# Designing a nanobody against a Rap1a domain protein

This site on a Rap1a immunity protein domain-containing protein from Pseudomonas posed a mixed chemical problem. A small helical patch of leucine and alanine lay among glutamates, arginines and a glutamine, so a nanobody had to cover nonpolar surface while satisfying the polar groups around it. Every structure and effect described here was predicted, and none was measured.

Target sequence: MKTSNLAWIALSVIAGVLPMEHASADPDCSEPILKAEWGKEKVGTSYFTQGTYDSLQVYLDRAGCTYGPADTERILQEILARYESAPEWTSPKLNAQQMRDSVRFQLECQLSQSPIPDPITLEPRRQGVSLDAFKKMNCNTP

Starting nanobody: EVQLVESGGGVVQPGGSLRLSCVASRILSSYSYMAWYRQTPGNQRDWLATIAPSGRKAYADSVKGRFTVSRDNAKNTVYLQMNSLRPEDTALYYCRDVYGDYWGQGTLVTVSS

Numbering runs sequentially along each chain, not by an antibody scheme. The starting nanobody served as the first working design.

## R56->P, R96->S and Y99->K

Combining R56->P in CDR2 with R96->S and Y99->K in CDR3 was predicted to be severely damaging. R56 and R96 had formed salt bridges with target E78 and E84, respectively, while Y99 lay against target E73 and Q77. The variant could not be placed reliably, so lost charge pairing was only a plausible cause.

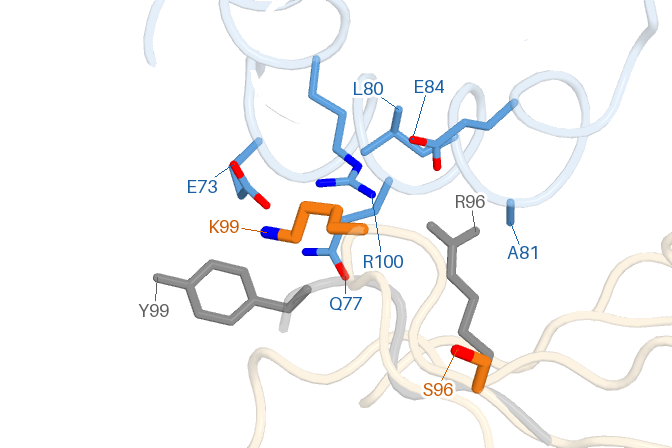
Y99->K and R96->S are laid onto the earlier pose near target E73, Q77 and E84, with old side chains gray, new ones orange and target residues blue. Here and below, any dashes link polar atoms that lie close in one sampled model; the description keeps to bonds found in a majority of the models.

## Y31->S, S54->Y and V98->I

The variant with Y31->S, S54->Y and V98->I, one in each CDR, scored far below the working design. Y31 had bonded to target Q77 through its backbone, S54 had no stable contact, and V98 rested on target Q77, L80 and A81. No dependable pose emerged, though the larger isoleucine may have crowded that helix.

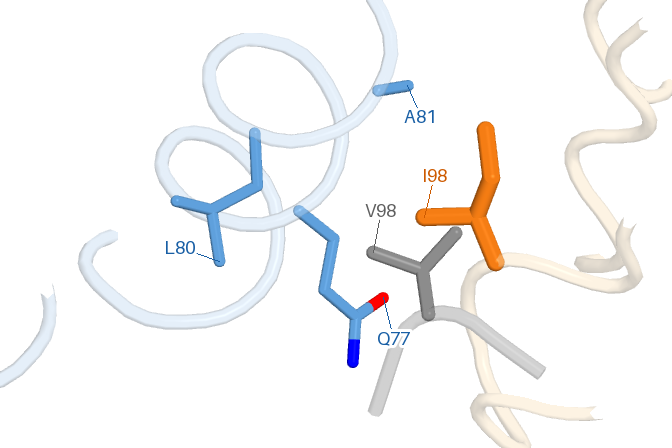
V98->I is shown with target Q77, L80 and A81.

## R56->Q and A58->D

In CDR2, R56->Q with A58->D was computed to be strongly unfavorable. R56 had lain against target S30 and E31 and paired with target E78, while A58 grazed target R82. The new pose was uncertain, but removing a positive charge and adding a negative one probably suited those glutamates poorly.

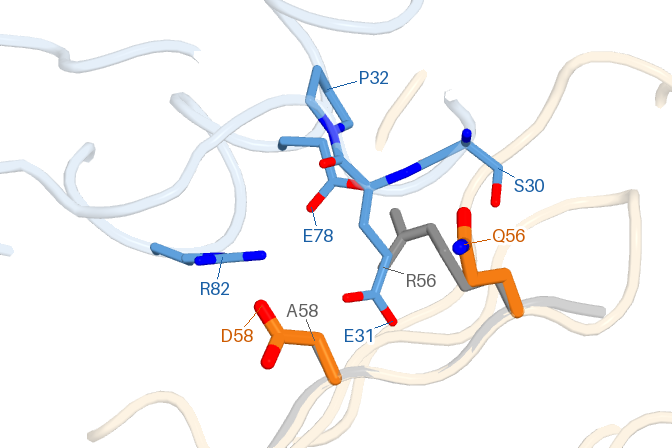
R56->Q and A58->D are overlaid on the earlier pose beside target S30, E31, E78 and R82.

## A58->F and Y99->W

A58->F and Y99->W were expected to hurt badly. Both added aromatic bulk, the first near target R82 and the second where tyrosine had met target E73 and Q77. Crowding was possible, but there was no trustworthy pose to show it.

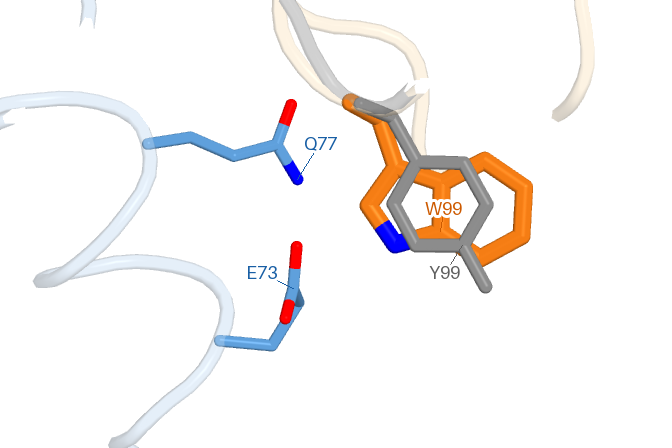
Y99->W is placed on the earlier pose next to target E73 and Q77.

## Y99->R and D101->N

With Y99->R and D101->N in CDR3, the modelled interface improved. R99 formed a salt bridge with target E73 and still contacted target Q77, and the backbones of R99 and V98 gained hydrogen bonds to target R100.

N101 gave up the aspartate's salt bridge to target R100 but stayed against it, and no longer held a negative charge near target E84. Better charge matching at either position could explain the gain. Both substitutions entered the working design.

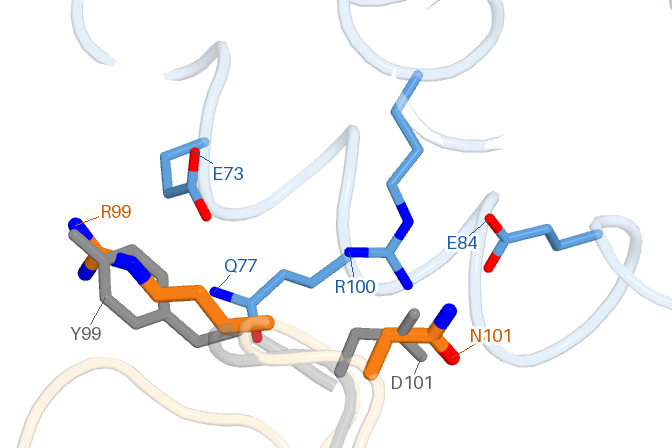
Y99->R and D101->N appear with target E73, Q77, E84 and R100.

## Y31->F, S32->D and R56->Q

Together, Y31->F, S32->D and R56->Q were predicted to be tolerated, scoring about level with the working design. The nanobody, however, sat differently. CDR1 positions 31 and 32 lost touch with target Q77, and Q56 hydrogen-bonded to target Q97 and R100 instead of meeting target S30, E31 and E78. The tie therefore said little about glutamine in the original pose, and the variant was not kept.

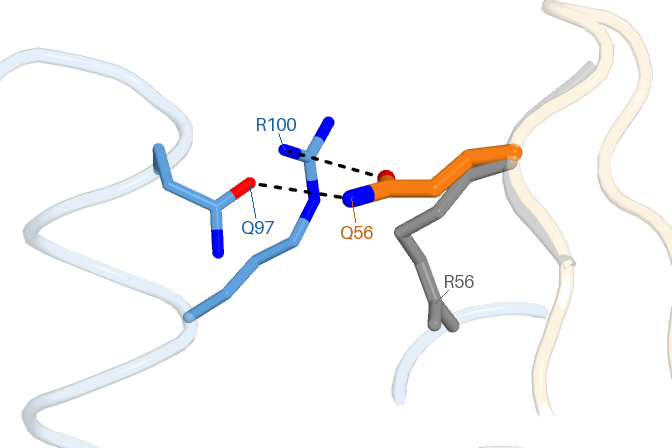
R56->Q is shown near target Q97 and R100, with the old binder laid onto the new pose.

## S30->P, Y31->T and A58->T

The nanobody substitutions S30->P, Y31->T and A58->T were computed to be favorable. P30, like the serine before it, made no lasting contact, and T31 preserved the backbone bond to target Q77. T58 reached target E31, whereas alanine had only brushed target R82.

Elsewhere, framework Y37 settled against target A81, and R56 no longer sat near the like-charged target R82. Added packing or a proline-stiffened CDR1 may have contributed, but no substitution was isolated. All three were carried forward.

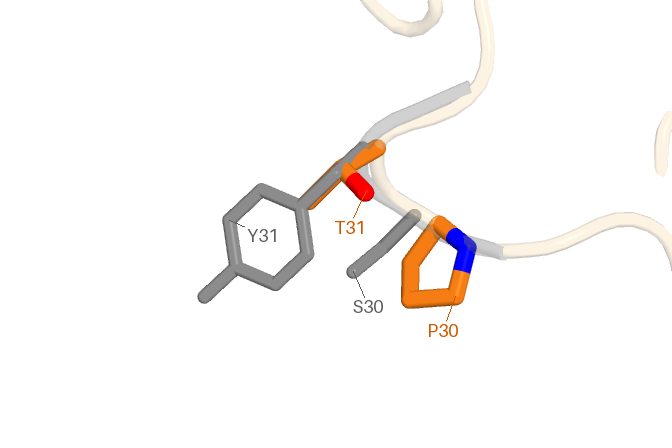
Y31->T and S30->P are shown on the nanobody, with no target residue close enough to draw.

## T58->L and V98->Y

Pairing T58->L with V98->Y was predicted to be very damaging. Leucine removed a hydroxyl beside target E31, and tyrosine put a large ring where valine had fitted against target Q77, L80 and A81. With no reliable pose, a poor fit at either spot remained conjecture.

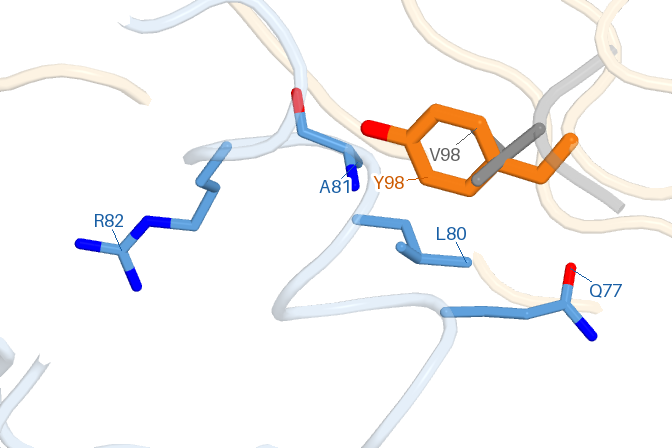
V98->Y is superimposed on the earlier pose by target Q77, L80 and A81.

## T58->S and R96->Y

T58->S with R96->Y scored far below the working design. Serine lacked the methyl group of T58, which had touched target E31. Tyrosine could not reproduce the salt bridge from R96 to target E84, and may also have lost the bond to the target L80 backbone. The variant's own contacts were unresolved.

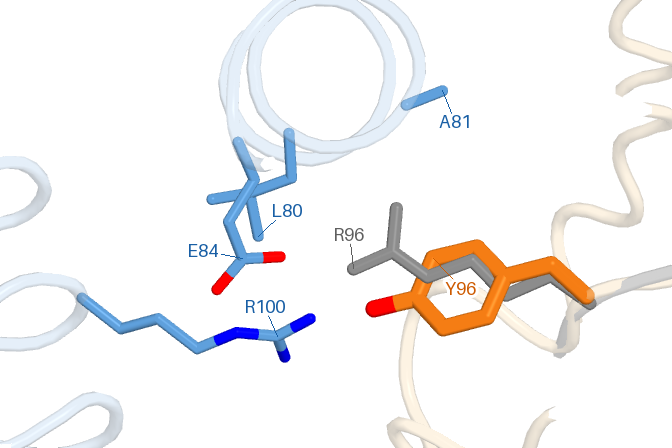
R96->Y is laid onto the earlier pose near target L80, E84 and R100.

## T31->S

On its own, T31->S was computed to be neutral. Serine kept the backbone hydrogen bond to target Q77, suggesting that threonine's methyl group mattered little here. The working design retained T31.

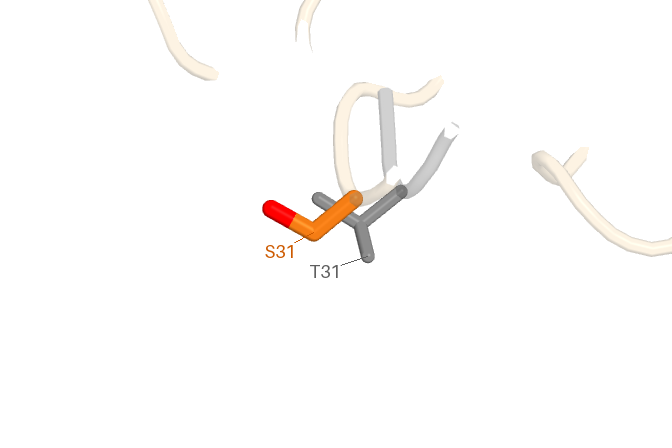
T31->S is shown with no target residue near enough to include.

## T31->N, T58->Y and V98->I

The modelled interface deteriorated sharply with T31->N, T58->Y and V98->I. The contacts did not explain why. N31 and I98 kept their predecessors' partners, and Y58 even added hydrogen bonds to target E78 and the target S30 backbone. Isoleucine at 98 had now appeared in two heavy losses, though never alone.

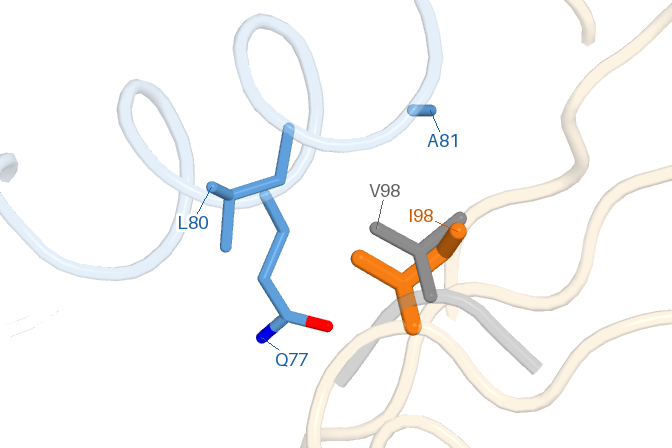
V98->I appears against target Q77, L80 and A81.

## M34->R and V98->Y

M34->R with V98->Y was expected to hurt greatly, and the variant had no credible pose. M34, in CDR1, had made no stable target contact. This position usually points into the nanobody core, where a charge could disturb the fold. Tyrosine at 98 may again have been too large for the patch at target L80 and A81.

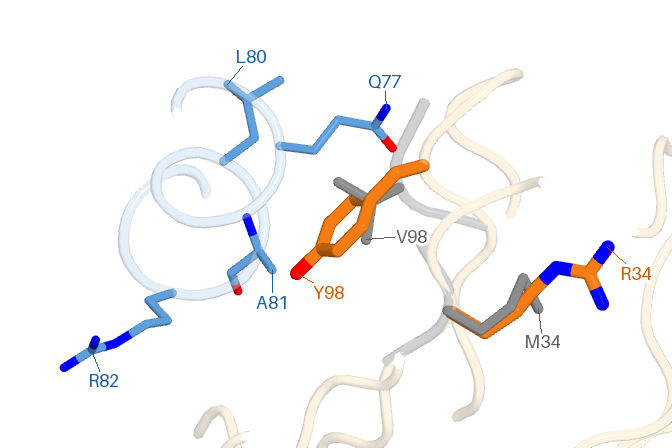
V98->Y and M34->R are overlaid on the earlier pose with target Q77, L80 and A81.

## R99->T

The single substitution R99->T was predicted to be advantageous, despite removing the salt bridge to target E73. Threonine stayed against target Q77, hydrogen-bonding to it through the side chain rather than the backbone, and kept the backbone bond to target R100.

Elsewhere, nanobody T50 gained packing against target E78, and framework K64 paired with target E31. T31 and Y33 lost their backbone bonds to target Q77, and Y33 left target E78. The short polar side chain may have let the whole nanobody settle differently. T99 joined the working design.

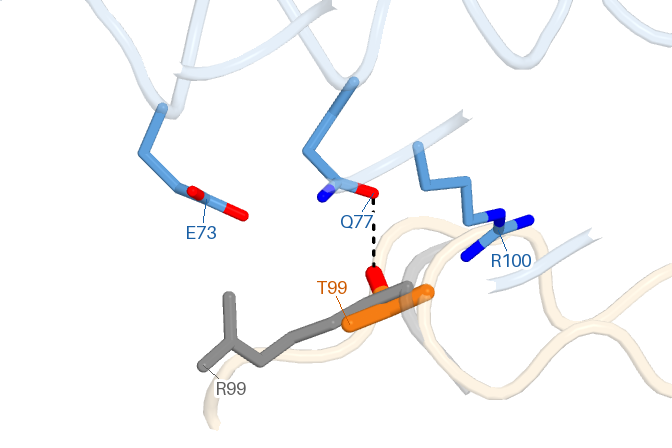
R99->T is shown with target E73, Q77 and R100.

## N101->I

N101->I scored below the working design. Isoleucine still leaned on target R100, but nanobody T99 lost its packing against target Q77. A branched hydrocarbon probably suited this charged edge less well than an amide, and may have nudged CDR3.

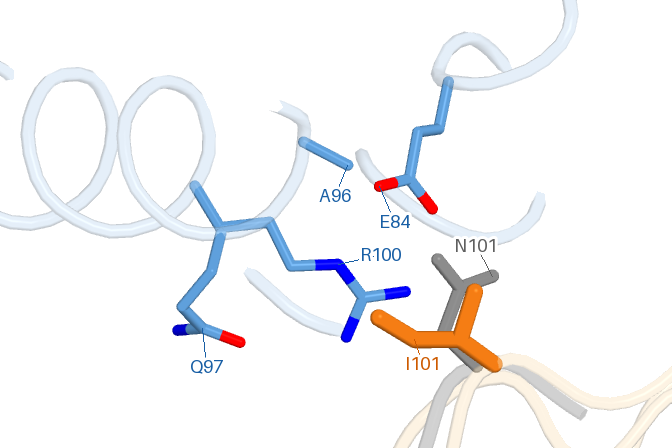
N101->I appears among target E84, A96, Q97 and R100.

## Y33->F, T50->N and N101->T

Y33->F, T50->N and N101->T together were computed to be highly unfavorable. Without its hydroxyl, the ring at 33 lay against target Q77 and E78 rather than R74 and Q77. N50 traded packing against target E78 and A81 for a hydrogen bond to that glutamate. T101 scarcely reached target R100, and T99 no longer rested on target Q77. Looser packing in several places was a likely cause, and the variant was set aside.

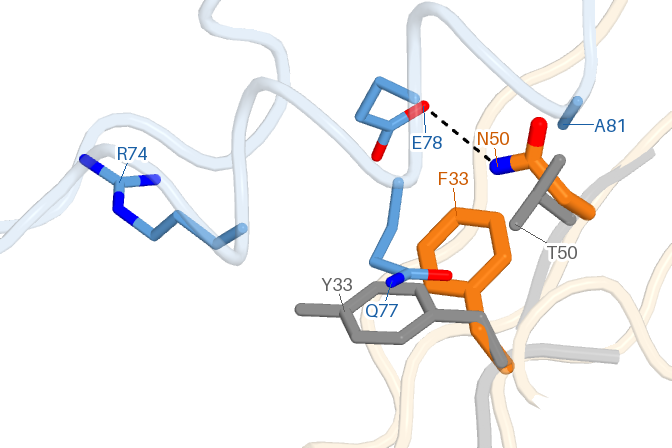
Y33->F and T50->N are shown beside target R74, Q77, E78 and A81.

## The final design

The best design carried S30->P, Y31->T, A58->T, Y99->T (by way of arginine) and D101->N. It scored far above the starting nanobody, with a confidently modelled interface.

Final sequence: EVQLVESGGGVVQPGGSLRLSCVASRILSPTSYMAWYRQTPGNQRDWLATIAPSGRKTYADSVKGRFTVSRDNAKNTVYLQMNSLRPEDTALYYCRDVTGNYWGQGTLVTVSS

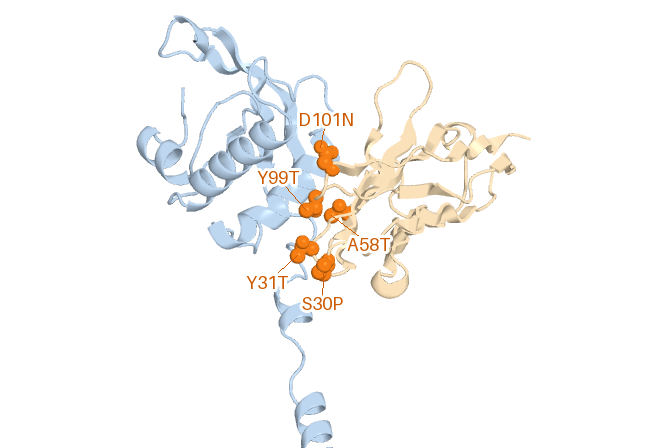
The whole final complex is shown with the target pale blue, the binder pale orange and the side chains that differ from the start as orange spheres.

## What this target wants from a binder

The predictions favored a compact CDR3 along the target helix: valine at 98 over target L80 and A81, arginine at 96 to pair with target E84, and small, polar threonine at 99 for target Q77. Neutral, polar asparagine suited position 101 beside target R100. Single substitutions supported the choices at 99 and 101, while those at 96 and 98 rested on contacts and combined changes.

Around that loop, the favored design used aromatic Y33, Y37 and W47 to cover target R74, Q77, A81 and R82. Small threonines at 50 and 58 met target E78, with positively charged R56 and K64 near target S30 and E31. Nanobody position 31 accepted either serine or threonine.

The models argued against isoleucine at 101 and, less directly, against bulky side chains at 58 or 98, an acid at 58, a charge at 34 and the loss of R96.